Designing a helical minibinder against a cupin domain-containing protein

The site considered here, on a cupin domain-containing protein from an unclassified Symploca, posed a problem of mixed chemistry. Aromatic rings and prolines lay among charged side chains and the polar backbone of loops. Covering nonpolar surface generally favors association, but polar groups covered along with it lose their water and need new partners. A binder must meet both demands with side chains that fit the available space.

Target sequence: MNPDSRIVESDTLNWETWLPEQQTDRGNVFWKTIISSDRTVSQDLTLGLAVIPPGEALHPHQHDQSEVYYILEGTGVMFLGKNEHAVKTGTAIYMPGNALHSLKNTGSKPLQFLYVFATDSFADITYRFNSQAQSNS

Starting design, a minibinder of 94 residues: DDDDELSAEEREELKEAAIENFIKQVLGQFEFLAEKRAKVEASGSEKAEKNFAQLAPLMMRAMANRAERLMRLLLRDDGDDDEDDAEELRRFAR

The predicted pose of the binder on its target:
Amino acid sequence: MNPDSRIVESDTLNWETWLPEQQTDRGNVFWKTIISSDRTVSQDLTLGLAVIPPGEALHPHQHDQSEVYYILEGTGVMFLGKNEHAVKTGTAIYMPGNALHSLKNTGSKPLQFLYVFATDSFADITYRFNSQAQSNS
Amino acid sequence: DDDDELSAEEREELKEAAIENFIKQVLGQFEFLAEKRAKVEASGSEKAEKNFAQLAPLMMRAMANRAERLMRLLLRDDGDDDEDDAEELRRFAR
């Protein structure tokens, strides 16, 4: 526990991923939890860093909390509901609560992005994945 | 069927494009891992080293799974006209 931590060096944090049995439905995505009230002295906001390897995706899903992505490196396609949007370094995406969304890495390099939830902790978030949409390629 | 343009010649071109694109993806991932390894070494941080050692195998496993999917598509019989396979091959070629 680090109750006074307000400045975090993300290079020292562990990578996280879905449980092996969840990866088919959720995609092959790796991330770091940087700011979250269960790990840092913080409230109202979370911050994470995610990586999607080339050709992989974070599959369609939704959650109650609103979210922002900011693309740091790489290229891909963001799906907001049925709409597609190309993304690149510097693209920001706002997802209101319960918006269906997914992100696919269509480039040859890892797609790296920051993600922010408007909540105290990542533990507050229940991800709801749409496995039927994923099997409909 | 709006688009049955996949002649045998077109299918071969698509397979070649998919292989070329996949090789680019492998090289891009290796470049990423090499850059990250260099930063971790420069940092001197034991936690960063542990973190990188965790990440690299996970990314390599994901790439290996993609290689297996691509190999299955490349080895299918030319007479097989499965629409799902053709679309997946196009996605590899992009």

All structures and effects on binding were a prediction model's estimates, presumably reasonable but never measured. Each mutant was made from, and compared with, the best design so far, called the parent. Edits always refer to binder residues.

Mutant 1. N51L replaced an asparagine in helix 2 with a nonpolar leucine. The model could not place the starting design on the target with confidence, so N51 had no assignable contacts. Predicted binding was weaker. The mutant could not be placed either, leaving no structural explanation.

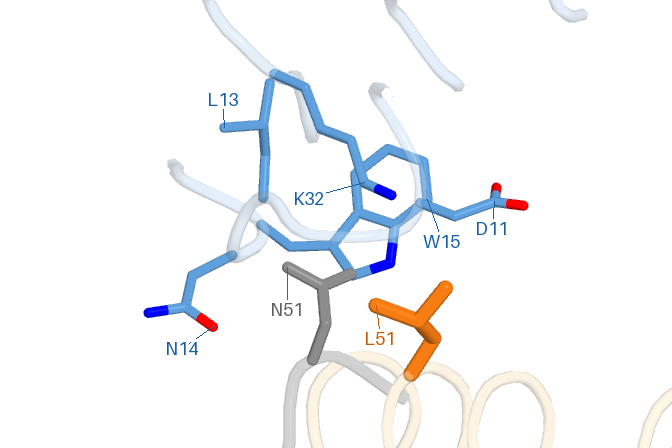
The N51L edit, with the old side chain in gray, the new one in orange, and target residues D11, L13, N14, W15 and K32 in blue. In every panel, a dashed line is a polar contact in that particular model; only those that persist from model to model count as bonds in the text.

Mutant 2. L58A trimmed a helix 2 leucine, whose partners were likewise unknown, to a methyl group. This mutant was expected to be a weaker binder. Its position on the target remained uncertain, so the loss could not be traced to a contact.

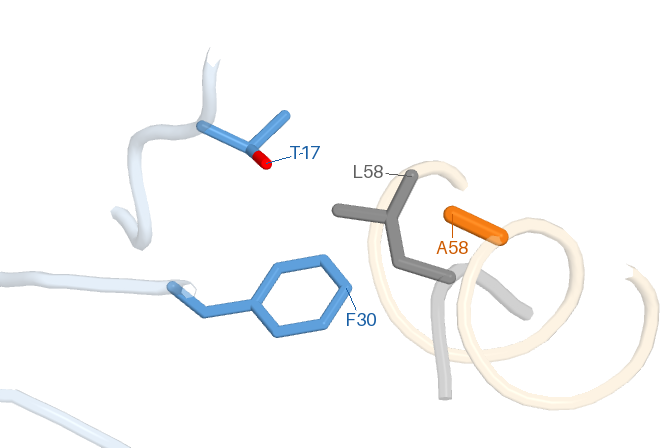
The L58A edit beside target T17 and F30.

Mutant 3. M59Q exchanged a helix 2 methionine, also without defined contacts, for a polar side chain of similar length. By the model, the mutant was less likely to bind. No reliable complex emerged, and a need for nonpolar surface here could only be conjectured.

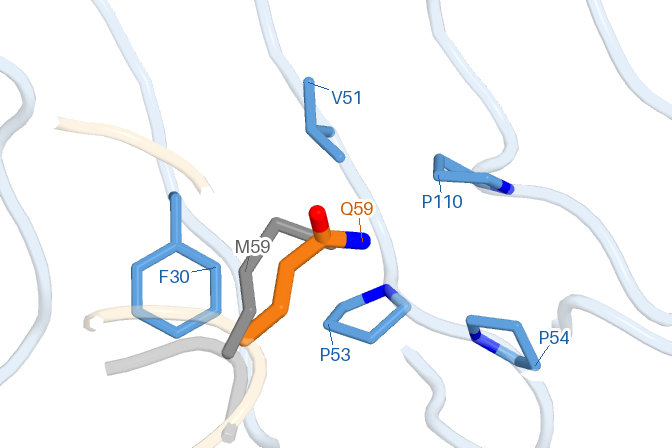
The M59Q edit with target F30, V51, P53, P54 and P110.

Mutant 4. In helix 1, F32N put a small amide in place of an aromatic ring with no established partner. Predicted binding weakened. The binder still had no settled orientation, so contacts offered no reason.

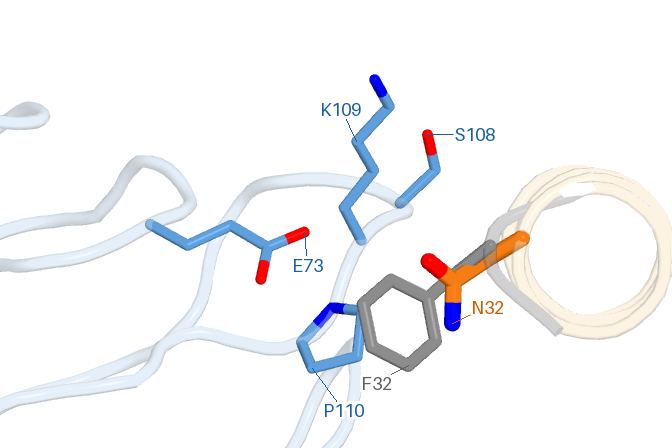
The F32N edit near target E73, S108, K109 and P110, with the old binder laid onto the new pose.

Mutant 5. L58Y gave position 58, still without known neighbors on the target, a larger aromatic side chain. The result was expected to bind more weakly than the parent. Leucine had thus fared better than both a smaller and a larger residue, although no dependable complex showed why.

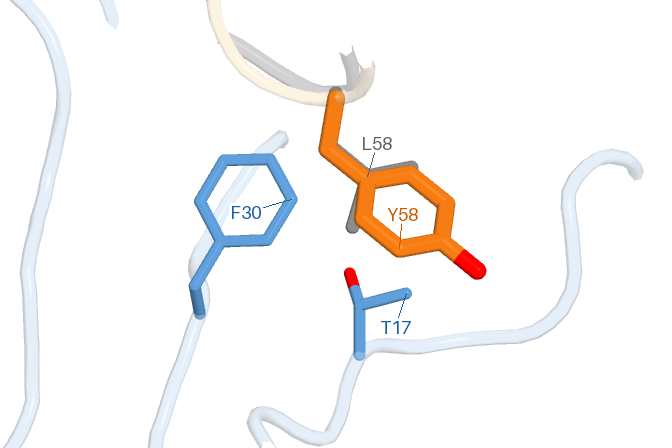
The L58Y edit beside target T17 and F30.

Mutant 6. R61A removed a long, positively charged side chain of undetermined contacts from helix 2. Predicted binding was essentially unchanged, and the starting design remained the parent. A61 made no consistent contact with the target, suggesting that this position contributed little.

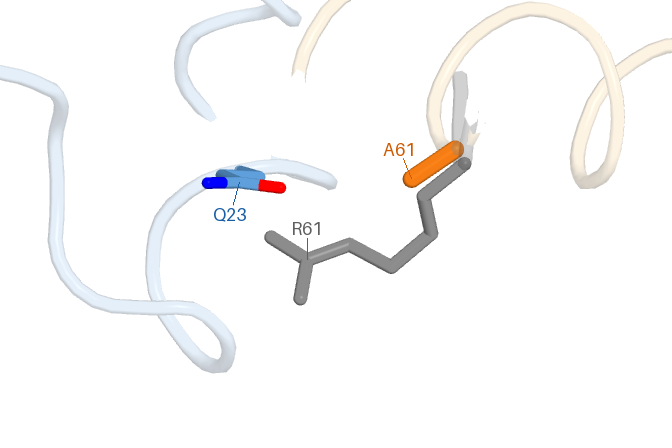
The R61A edit with target Q23.

Mutant 7. N51S exchanged the helix 2 asparagine, whose contacts were unresolved, for a shorter side chain bearing a hydroxyl. Predicted binding was far stronger, and this mutant became the parent. The binder now took a defined position, in which S51 hydrogen-bonded to the backbone of target D11 and L13 and to target W15 and K32, while resting against T12. Serine was probably small enough to enter this niche and could satisfy the polar groups lining it, a combination that neither asparagine nor leucine offered.

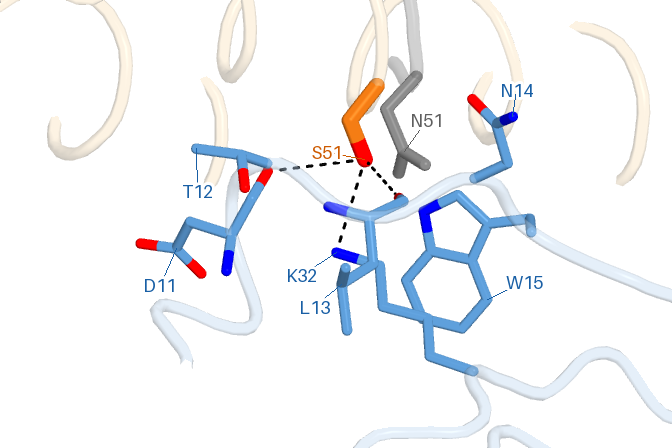
The N51S edit among target D11, T12, L13, N14, W15 and K32.

Mutant 8. Q25L placed leucine in helix 1, where the parent's glutamine lay against target P54 and S108. The model made this mutant far less likely to bind. It no longer had a reliable placement. Glutamine's reach and polar tip may have suited these target loops better than a shorter, branched hydrocarbon did.

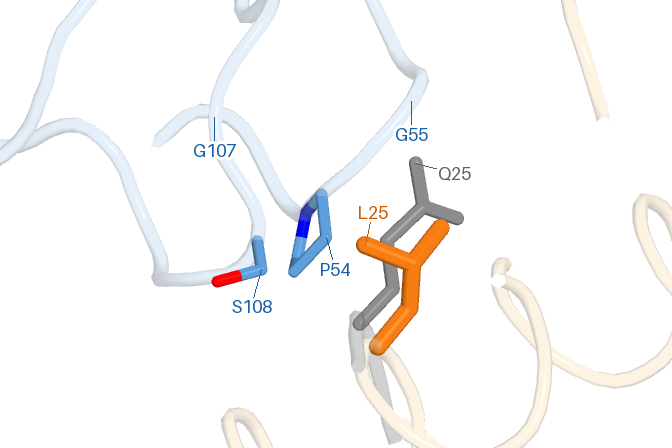
The Q25L edit with target P54, G55, G107 and S108.

Mutant 9. Q25N kept the amide but shortened the side chain that had touched target P54 and S108. Predicted binding was weaker. N25 met P54 and G55 instead, and other contacts shifted. Binder Q29 gained packing against target P53 and a hydrogen bond to the P54 backbone, and the backbone of binder A62 bonded to target N28. However, binder M59 left target V51 and P110, and binder R66 left G55. The lost packing apparently outweighed the new bonds, again suggesting that glutamine's length mattered.

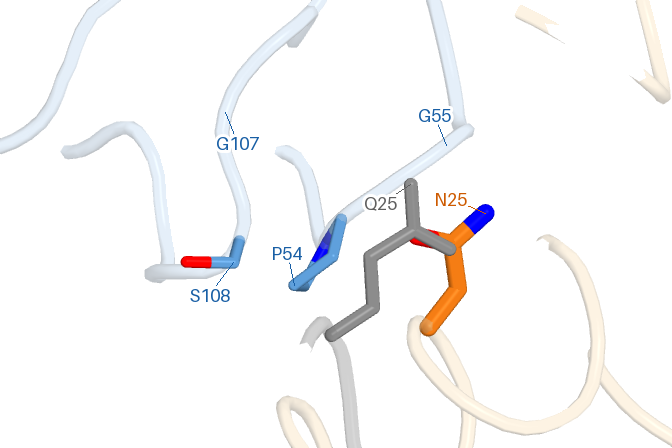
The Q25N edit with target P54, G55, G107 and S108.

Mutant 10. L58A was now made in the parent carrying S51, where L58 rested on target F30. Once more, the mutant was expected to be a weaker binder. Alanine still touched F30, but binder Q54 lost its packing against target W15. Leucine probably covered the ring more fully and helped to seat the neighboring turn of helix 2.

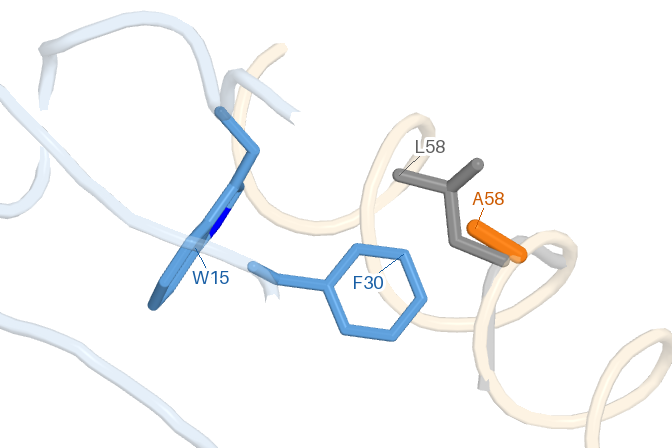
The L58A edit beside target W15 and F30.

Mutant 11. E35K reversed the charge of a helix 1 glutamate that lay close to the similarly negative target E73. The likelihood of binding, by the model, stayed about the same, and the edit was not kept. K35 formed a salt bridge with E73, and binder R69 gained one with target E56. The cost of removing water from these charges may have offset their attraction.

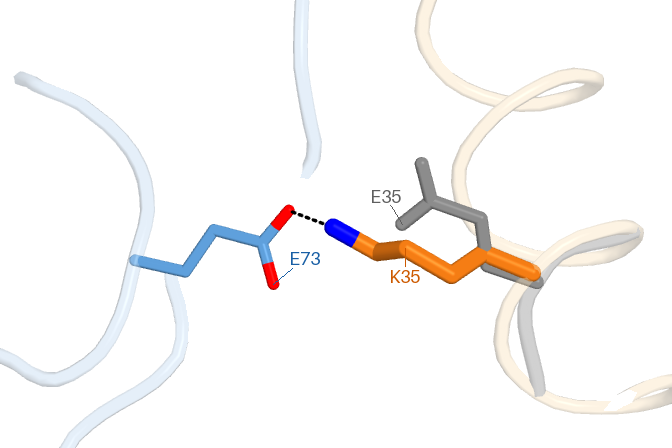
The E35K edit with target E73.

Mutant 12. L55Q introduced an amide into helix 2 where leucine had nestled against target W15 and F30. Predicted binding became far weaker. The model could no longer settle on a complex, plausibly because a polar group was a poor substitute for hydrocarbon against these aromatic rings.

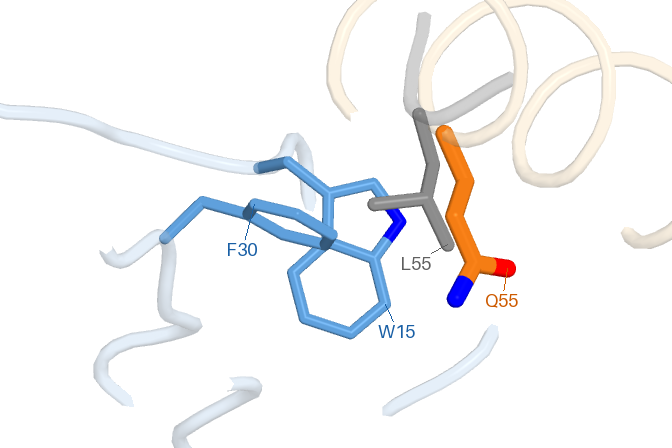
The L55Q edit beside target W15 and F30.

Mutant 13. L55M replaced the same leucine, the partner of target W15 and F30, with an unbranched nonpolar side chain. This mutant was expected to be a far weaker binder. M55 still touched both rings, but binder M59 lost contact with target V51, and binder R66 with target E56. Hydrophobicity alone seemed insufficient, and leucine's branched shape may have set how the rest of the helix lay.

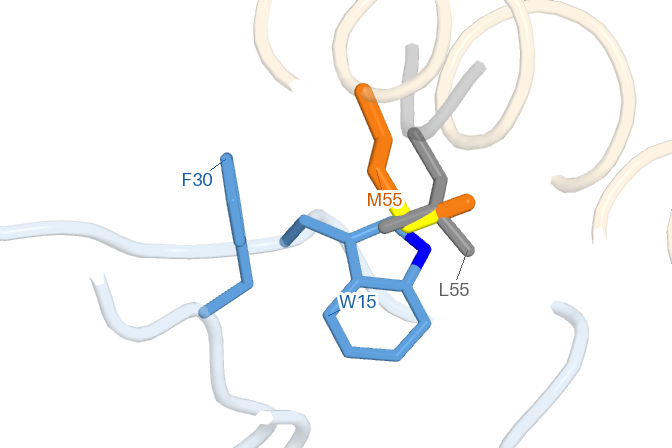
The L55M edit beside target W15 and F30.

Mutant 14. A48R put a long cationic side chain on helix 2, where alanine had touched target D11. Predicted binding held roughly level, so the parent was retained. R48 formed salt bridges with target E9 and D11 and lay against D11 and T12, while binder F32 gained contact with target Q112. Binder S51, however, lost its hydrogen bond to the D11 backbone, which may have cancelled the gains.

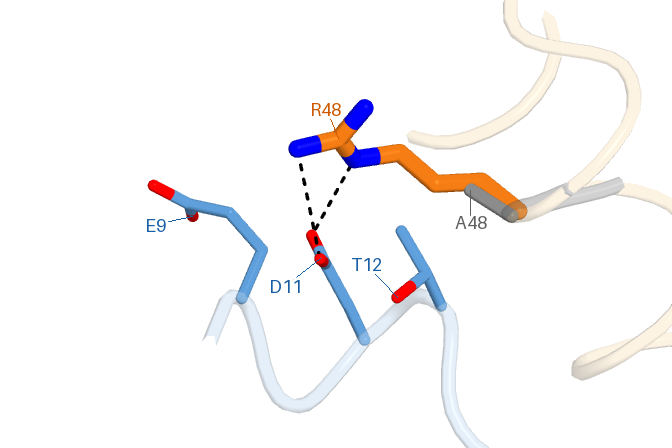
The A48R edit with target E9, D11 and T12.

Mutant 15. L55R brought length and positive charge to the position where leucine met target W15 and F30. By the model, binding was far less likely. No trustworthy arrangement of the complex remained. Although arginine can stack on aromatic rings, this spot appeared to require both the shape and the nonpolar character of leucine.

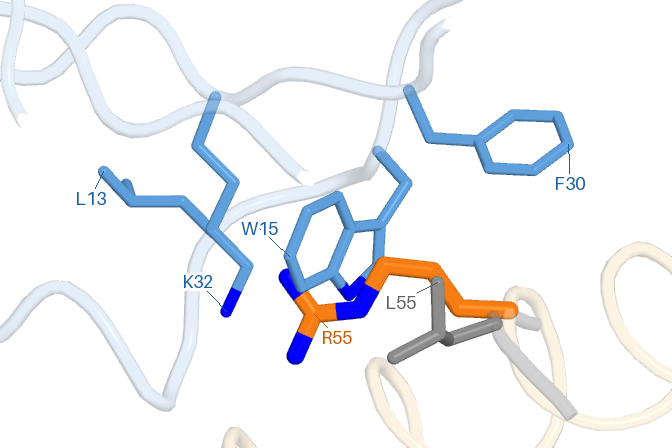
The L55R edit near target L13, W15, F30 and K32, with the mutant laid onto the earlier design's pose.

Mutant 16. S51V substituted a branched hydrocarbon for the serine that touched target T12 and bonded to W15, K32 and the backbone of D11 and L13. The mutant's predicted binding was far weaker. V51 lay against D11, T12 and L13 without any of those bonds. Binder Q54 traded its packing against target N14 and W15 for a hydrogen bond to N14, binder L55 left target F30, and binder R91 approached the like-charged target K104. Valine probably covered polar groups without satisfying them and disturbed the adjacent packing.

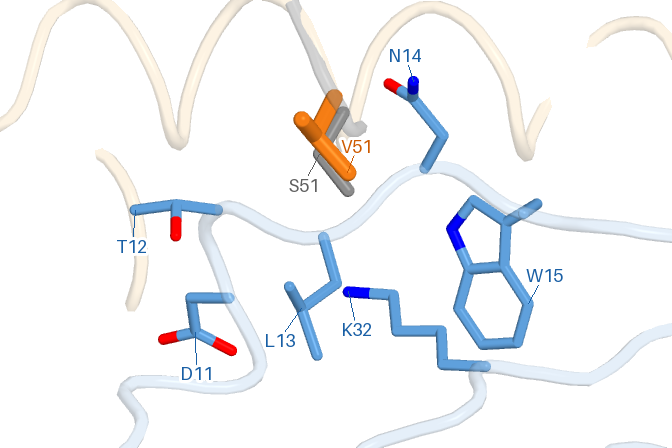
The S51V edit among target D11, T12, L13, N14, W15 and K32.

Mutant 17. F32W enlarged the helix 1 aromatic residue that rested on target P110. The mutant was expected to be a stronger binder and became the parent, with S51 retained. W32 kept the proline contact and added a hydrogen bond to target E73, although binder R66 lost its bond to the backbone of target G55. The indole likely suited this spot because it offered a flat face to the proline and an NH donor to the carboxylate.

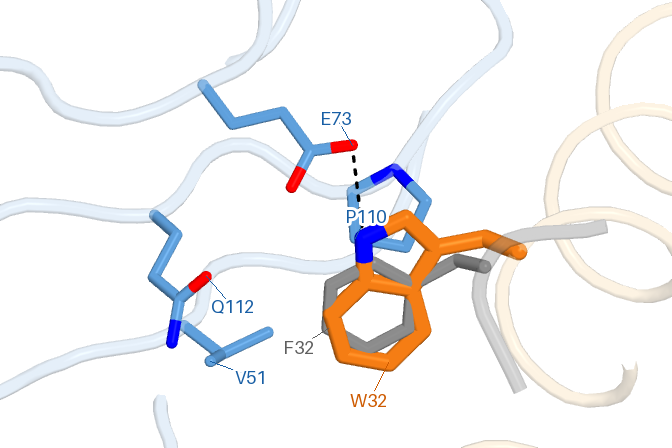
The F32W edit with target V51, E73, P110 and Q112.

Mutant 18. S51N restored the original asparagine in the presence of W32. The parent's serine touched target T12 and hydrogen-bonded to W15, K32 and the backbone of D11 and L13, and its own backbone also bonded to W15. Predicted binding was weaker, and the edit was discarded. N51 engaged only T12, through packing and a hydrogen bond to its backbone. Binder Q54 lost contact with target N14, and binder R66 lost its bond to the backbone of target P54. Polarity alone seemed inadequate, with the amide probably too large to sit where the hydroxyl had.

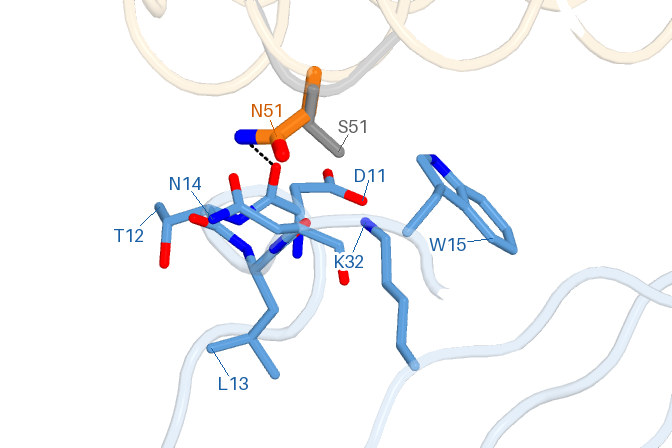
The S51N edit among target D11, T12, L13, N14, W15 and K32.

The best design overall was mutant 17, which carried N51S and F32W. Its interface was modelled with confidence, and its predicted binding was far stronger than that of the starting design.

Final sequence: DDDDELSAEEREELKEAAIENFIKQVLGQFEWLAEKRAKVEASGSEKAEKSFAQLAPLMMRAMANRAERLMRLLLRDDGDDDEDDAEELRRFAR

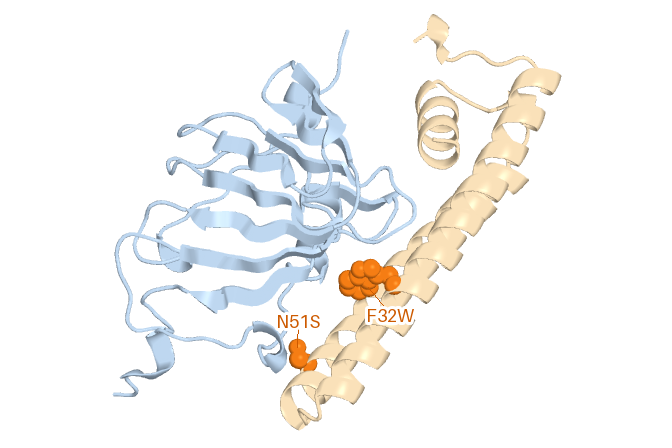
The whole final complex, with the target in pale blue, the binder in pale orange, and the side chains changed by N51S and F32W as orange spheres.

Taken together, the predictions favored a small polar anchor beside a closely fitted nonpolar patch on binder helix 2. Position 51 called for serine, whose hydroxyl could engage the target's backbone at D11 and L13 together with W15 and K32. Position 55 called for leucine against target W15 and F30, with another leucine at 58 also covering F30. Binder M59 extended this patch across target F30, V51, P53 and P110, although its only replacement was tested before the complex was defined. Binder Q54 and R66 contacted flanking target loops but were never edited.

On helix 1, the predictions favored glutamine at 25, beside target P54, and tryptophan at 32, which combined packing against target P110 with a hydrogen bond to E73. New salt bridges from binder positions 35 and 48 brought no clear predicted benefit. The changes to avoid, by the model, were larger or nonpolar residues in place of S51, polar or charged residues or even methionine at 55, alanine at 58, and leucine or asparagine at 25.